The target is the iron-sulfur cluster assembly protein CyaY from Candidatus Kinetoplastibacterium: MKDIEFITLVDNTLEAVEDQINELLNDNIDVDVNINGRVLEILFNDKNHIVITPQIHLKELWLAALKKGGFHYYYDGFKWIDNRGGVDFCDKLSELCSSIVGRNIIIRL

The starting design is a helical minibinder of 76 residues: HNFDAYLDFLPIYILMVPPNPEIERLMEELRKKIEEYKKSKDPEERKRLEREIERIFDEIMAVIEREKEKLKAANQ

Modelled complex:
């Protein structure tokens, strides 16, 4: 995959995540989300950090959650696959958000 | 206690700020304490290491947050 194609894919992914996290405000969930320099930061209740950012030279998307871990994904043409064989990016992000908020939260691309 | 999760989180989160020798030093100290914890079988030693690991982790987060604030101020 060329760098420009990867960057476009990442930009679309981050925008979709940002939009869906912002929709949670309609459900009275205390969350702030922002993208700065292709780093997406989600902050639940001013204390639970989730960060999503690309590693362009590796063609990977990285996800980290405070004291919950860090995860690395590659794109298979359809979805973001965990490099270590875990659940995909959307499922992991959904799990992390759900665990933090205490409600079923589903993030899809 | 899943301290491997701390070591998986921090290398990603630290990318939000420029390289910082204090953060690098604290990260190395954290790695060493987690390794000591994994090797320890003494319950009291493990409790002491847990508290020290949490203290070092909180210190790293505090330094990162200060560096994030400096970046916001520089961009105003």

The site lies across strands of the target, including V39, E41, H49, V51, W62 and A64, and takes in the loop residues L66 and K67 and the stretch just after them. Binder helix 1 lies along this surface, while helix 3 reaches the target's loop and E41. Both chains have a K68, so the two need to be kept distinct. All structures and outcomes here are computed predictions, untested by experiment. Each design is compared with the baseline, the best design up to that point.

What happens when the binder takes A5E in helix 1 and E28A in helix 2?

The pair is predicted to be tolerated, with about no change, and the baseline stays. A5 rests against target K68, and the longer glutamate keeps that contact while reaching target G69. Binder M16 also picks up target V51, and position 28 has no lasting contact either way. The added contacts bring no net gain.

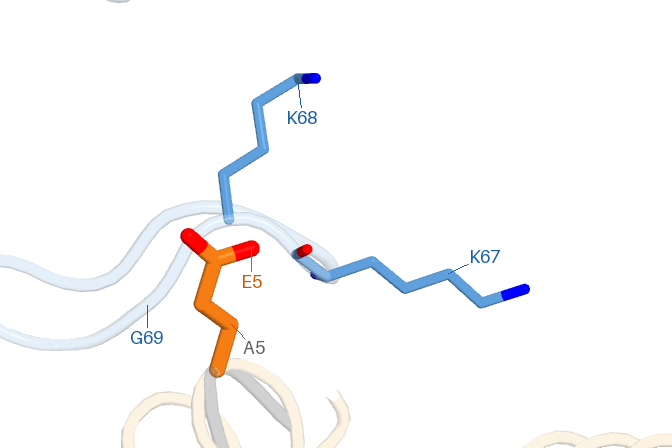
A5E beside target K67, K68 and G69, with the old side chain in gray, the new one in orange and target residues in blue. Throughout, dashed lines are the polar contacts of just the one model drawn; a bond that most other predictions lack is treated as absent in the text.

How does the design fare with F9W and L15E, both in helix 1?

The predicted effect is strongly negative. In the baseline, F9 nestles against target A64, A65, L66 and G69, and L15 leans on target W62. After the swaps, the binder cannot be placed reliably. Tryptophan may be too bulky, or glutamate a poor partner for an aromatic face, but the two effects cannot be separated.

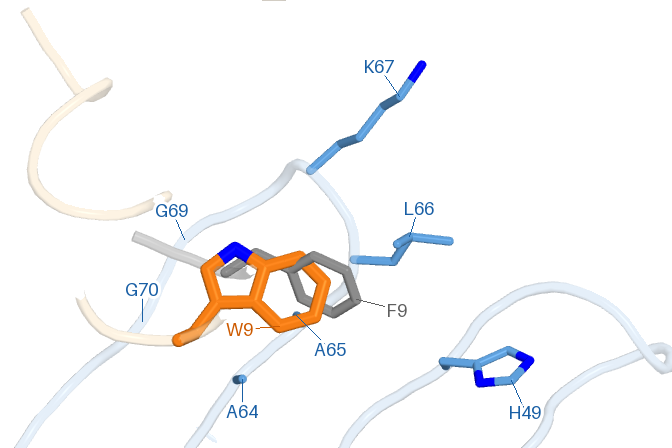
F9W among target H49, A64, A65, L66 and G69.

What does D42S do in a loop of the binder?

It is predicted to be helpful, and it becomes part of the baseline. Neither aspartate nor serine keeps any contact with the target, so the interface does not explain the gain. Removing the charge may suit the binder's own loop.

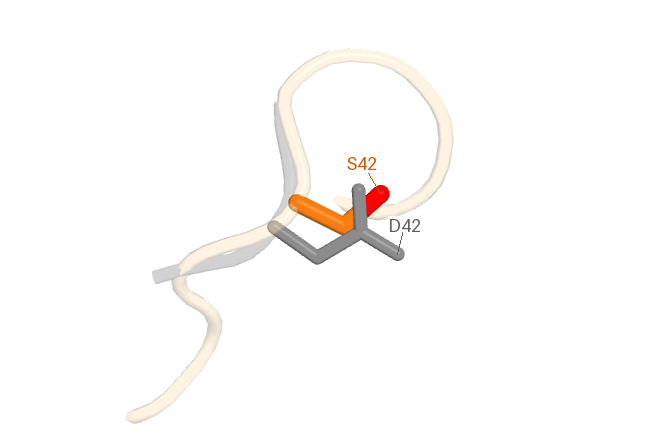
D42S, with no target residue near enough to be drawn.

What comes of pairing Y13Q in helix 1 with E54N in helix 3?

This design is predicted to be very damaging. The baseline's Y13 hydrogen-bonds to target E41 and H49 and lays its ring against target H49 and V51, while binder E54 forms a salt bridge with target K67. The variant has no dependable binding position. Amides can still hydrogen-bond, but they supply neither a ring nor a charge, and either loss could matter.

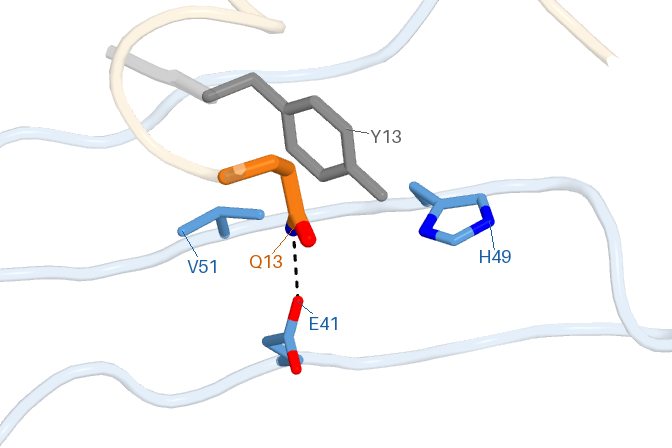
Y13Q with target E41, H49 and V51.

And if neighbors in helix 1 change together, as A5G and Y6H?

The predicted effect is sharply negative. A5 and Y6 normally sit against target K68 and K67, respectively, and with both replaced the binder's placement becomes uncertain. Glycine tends to loosen a helix, and histidine offers less surface than tyrosine to a lysine's long carbon chain. Either could contribute.

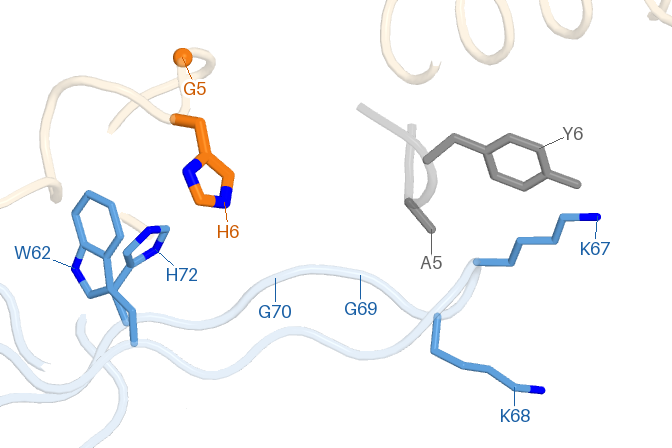
Y6H and A5G, laid onto the earlier design's pose, near target K67, K68 and G69.

How does A5E behave on its own?

It is predicted to be harmful, and alanine stays. As before, glutamate retains the contact with target K68 and adds target G69, which does not account for the decline. The earlier, neutral design also carried E28A and lacked D42S, so the effect of A5E may depend on the rest of the binder.

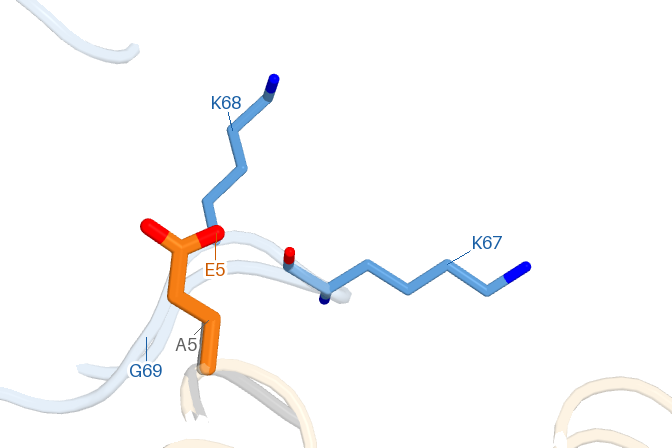
A5E next to target K67, K68 and G69.

What if helix 3 carries D58S and K68R?

Together they are predicted to be very harmful. D58 only grazes target K67, and serine loses that touch. Arginine at binder position 68 keeps the salt bridge that lysine makes with target E41, so the contacts say little about so large a drop. Perhaps the negative charge near target K67 matters, or arginine's broader tip fits less well.

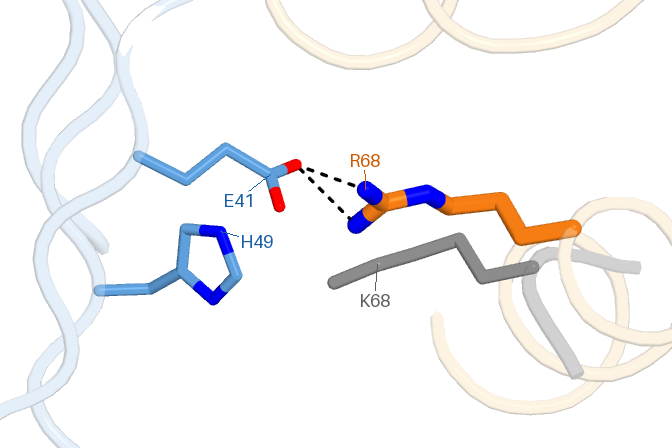
Binder swap K68R with target E41 and H49.

Where do I12R and L15M in helix 1 leave the design?

Far behind the baseline, with a strongly negative predicted effect. I12 fits against target W62, A64 and G70, and L15 also covers that tryptophan. No trustworthy arrangement emerges for the variant. A long, charged arginine on this largely nonpolar patch is a plausible cause, though the more flexible methionine may share the blame.

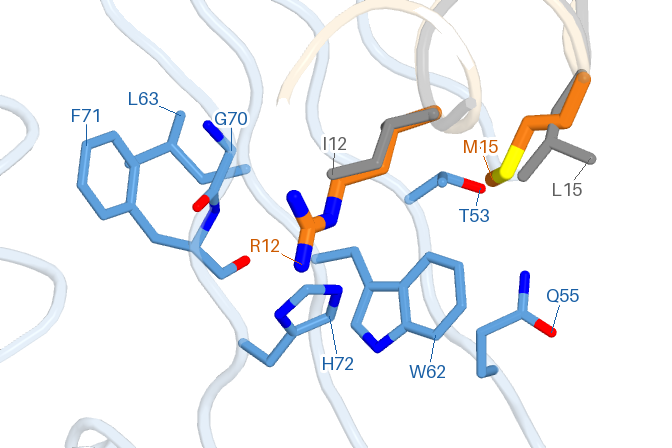
I12R and L15M, laid onto the earlier design's pose, near target T53, Q55, W62, G70 and H72.

What is the effect of Y13R in helix 1 with D58E in helix 3?

The combination is predicted to be severely damaging. The baseline sets Y13 against target E41, H49 and V51, with D58 just brushing target K67, whereas the variant finds no convincing position. Arginine might seem a natural partner for target E41, but it may not replace an aromatic ring over target V51. A cost from the longer acid at binder position 58 is also possible.

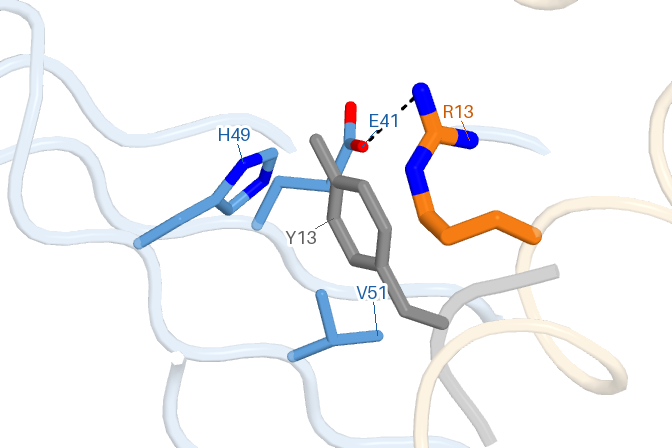
Y13R beside target E41, H49 and V51.

How about Y13K together with E54F?

The predicted effect is large and negative, and the binding position is again unresolved. Lysine lacks the ring that Y13 presents to target H49 and V51, and phenylalanine cannot reproduce the salt bridge from binder E54 to target K67. Both helices are altered at the interface, so neither swap can be singled out.

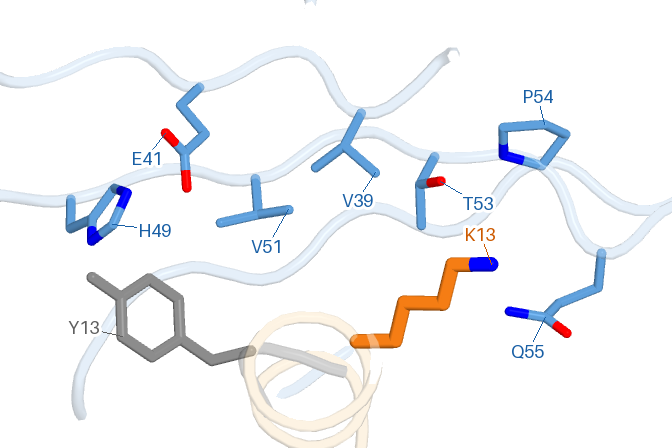
Y13K with target residues including V39, E41, H49 and V51.

What do Y13T and L15V do to the design?

They are predicted to be highly damaging, leaving no reliable fit to the target. Threonine is probably too short to reach target E41 and H49 as tyrosine does, and valine has less reach than leucine toward target W62. Both also branch close to the backbone, which helices tend to disfavor.

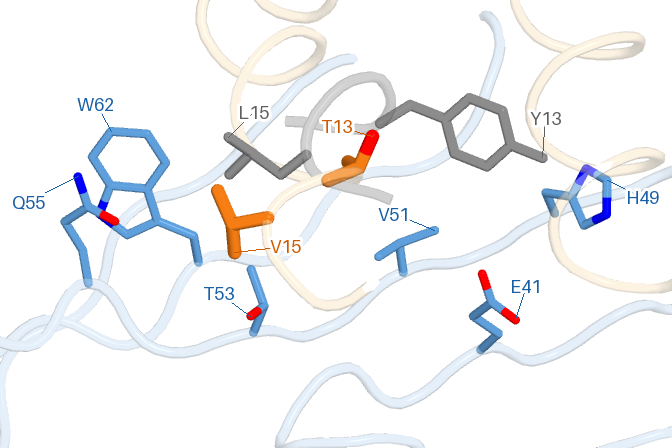
Y13T and L15V with target E41, H49, V51 and W62.

What follows from I34V in helix 2 and E69A in the binder's helix 3?

This pair is predicted to be advantageous, and both swaps join D42S in the baseline. Neither position holds a contact with the target before or after, so the contacts offer no explanation. Alanine may favor the helix, or valine may adjust the binder's internal packing, but the credit cannot be divided.

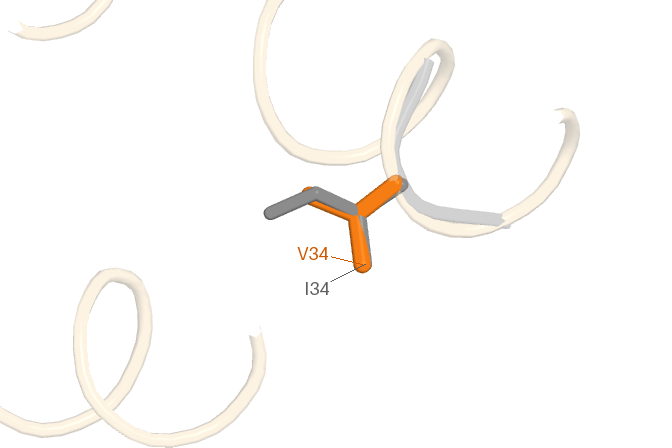
I34V, with no target residue close enough to show.

How does the binder respond to M16F in helix 1 and K68S in helix 3?

The swaps are predicted to be very harmful. Phenylalanine keeps methionine's contacts with target V39 and E41 and adds target V51. Serine, however, gives up the salt bridge to target E41, and binder Y13 loses its hydrogen bond to the same residue. Extra nonpolar contact seems not to make up for stripping that glutamate of its polar partners.

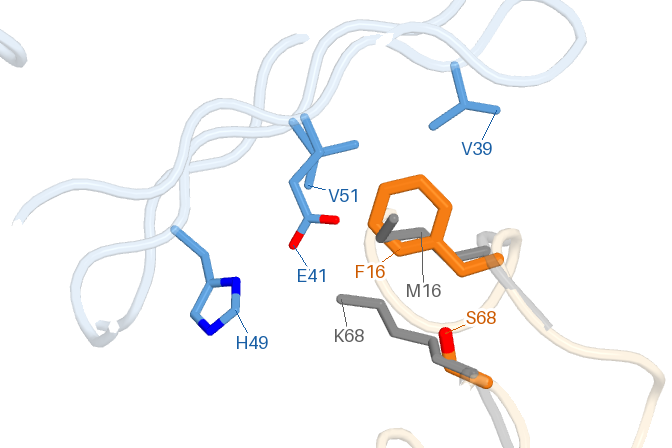
Binder swaps M16F and K68S with target V39, E41, H49 and V51.

What happens with A5P in helix 1 and F57V in helix 3?

A strongly negative effect is predicted. Proline still meets target K68 as alanine does, but valine loses the contacts that F57 makes with target L66 and K67. Helix 1 changes too, as I12 trades target G70 for V51 and L15 leaves target W62. The binder may be shifting, through lost support at the loop or proline's constraint on the backbone.

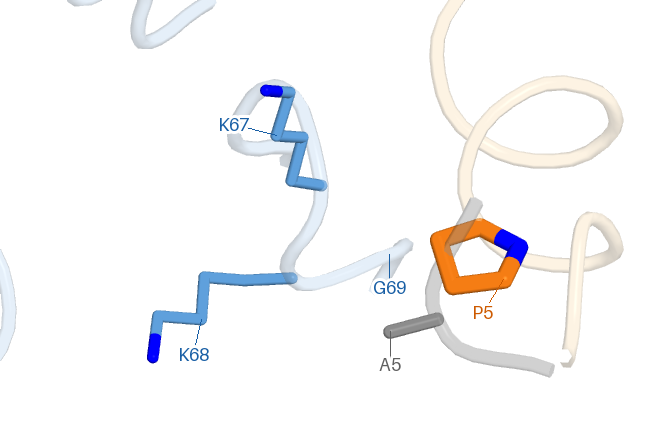
A5P alongside target K67, K68 and G69.

What does the single binder swap K68I do?

It is predicted to be very damaging. Isoleucine has no steady hold on the target, so the salt bridge to target E41 disappears. With it go the hydrogen bond from binder Y13 to target E41 and the contact between binder M16 and target V39. The design containing K68S loses that hydrogen bond too, suggesting that the lysine helps organize this end of the interface. Charge may not be the whole story, since the design with K68R also fares badly.

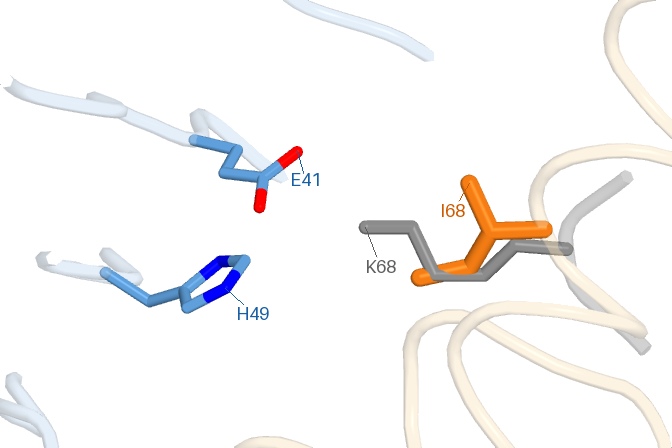
Binder swap K68I near target E41 and H49.

How do I12Q in helix 1 and M61A in helix 3 turn out?

Their predicted effect is heavily negative. In the baseline, I12 covers target W62, A64 and G70, and M61 rests on target L66. The variant cannot be positioned with any confidence. One swap makes a nonpolar contact residue polar and the other shortens one, so lost hydrophobic contact is a likely reason.

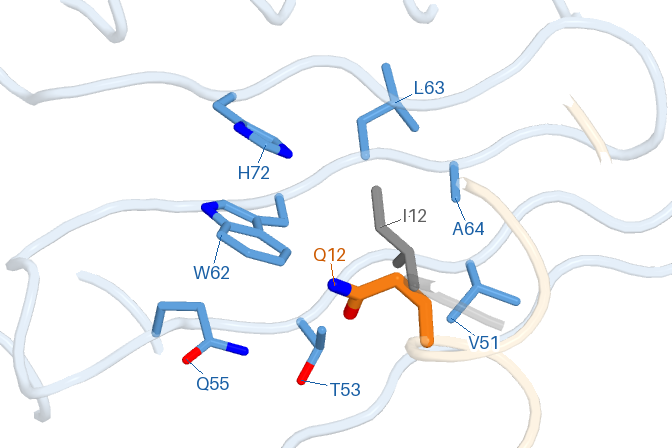
I12Q with target V51, T53, W62 and A64.

What about F57Y alone, in helix 3?

This swap is predicted to be severely harmful. Phenylalanine lies against target L66 and K67, and with tyrosine the binding arrangement becomes uncertain. The only addition is a hydroxyl, which may lack room or a hydrogen-bond partner. Taken with the design containing F57V, this suggests a need for a large ring without a polar tip.

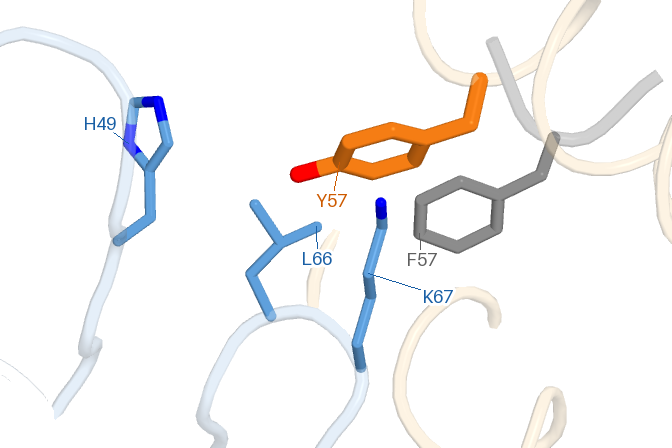
F57Y beside target H49, L66 and K67.

What results from P11E and M16Q in helix 1?

The predicted effect is positive, and both swaps enter the baseline. Position 11 has no lasting target contact in either form. Glutamine at 16 stays against target V39 but gives up methionine's contact with target E41, while binder F9 gains target H49. Removing proline may make the helix more regular, and a polar amide may suit the charged surroundings of target E41, but neither swap is tested alone.

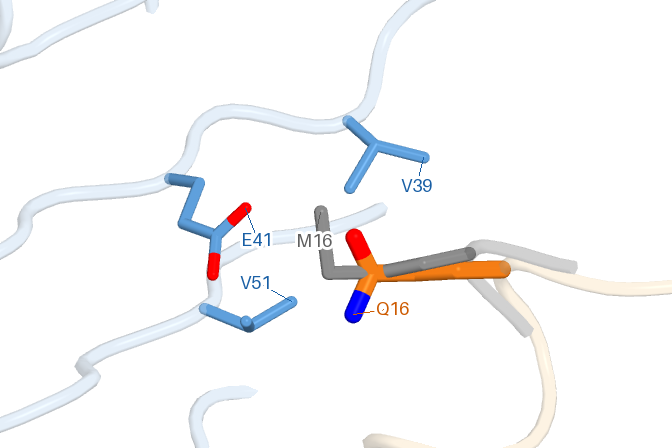
M16Q with target V39, E41 and V51.

Which design is best overall?

The one carrying P11E, M16Q, I34V, D42S and E69A, which is predicted to be far better than the start and has a confidently modelled interface: HNFDAYLDFLEIYILQVPPNPEIERLMEELRKKVEEYKKSKSPEERKRLEREIERIFDEIMAVIEREKAKLKAANQ

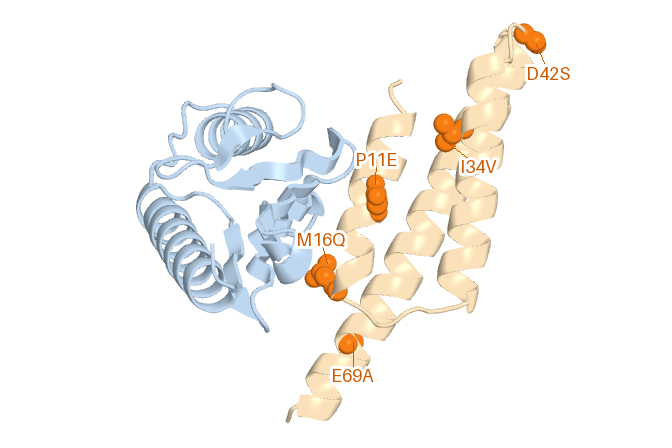
The whole final complex, with the target in pale blue, the binder in pale orange and side chains that differ from the start as orange spheres.

What does this target want from a binder?

The predictions favor a nonpolar face on helix 1, with F9 against target H49, A64, A65, L66 and G69, and I12 and L15 over target W62. They favor tyrosine at 13, whose ring meets target V51 and H49 while it hydrogen-bonds to target E41 and H49. At the edges, binder A5, Y6 and D8 meet target K68, K67 and G69, respectively, and binder Q16 meets target V39. Most of this evidence comes from paired swaps, so individual contributions remain uncertain, and D8 is never varied.

On helix 3, single swaps give the clearest support to phenylalanine at 57, against the target's L66 and K67, and to lysine at 68, paired with target E41. The nonpolar M61 and acidic E54 complete the binder's contact with the target loop. Binder E65 sits close to the like-charged target E41, a possible repulsion that goes untested.

The predictions disfavor putting charge or polarity into the nonpolar face, shrinking or enlarging the aromatic contact residues, and removing the salt bridges. They favor preserving that core while adjusting positions at its edge or away from the target.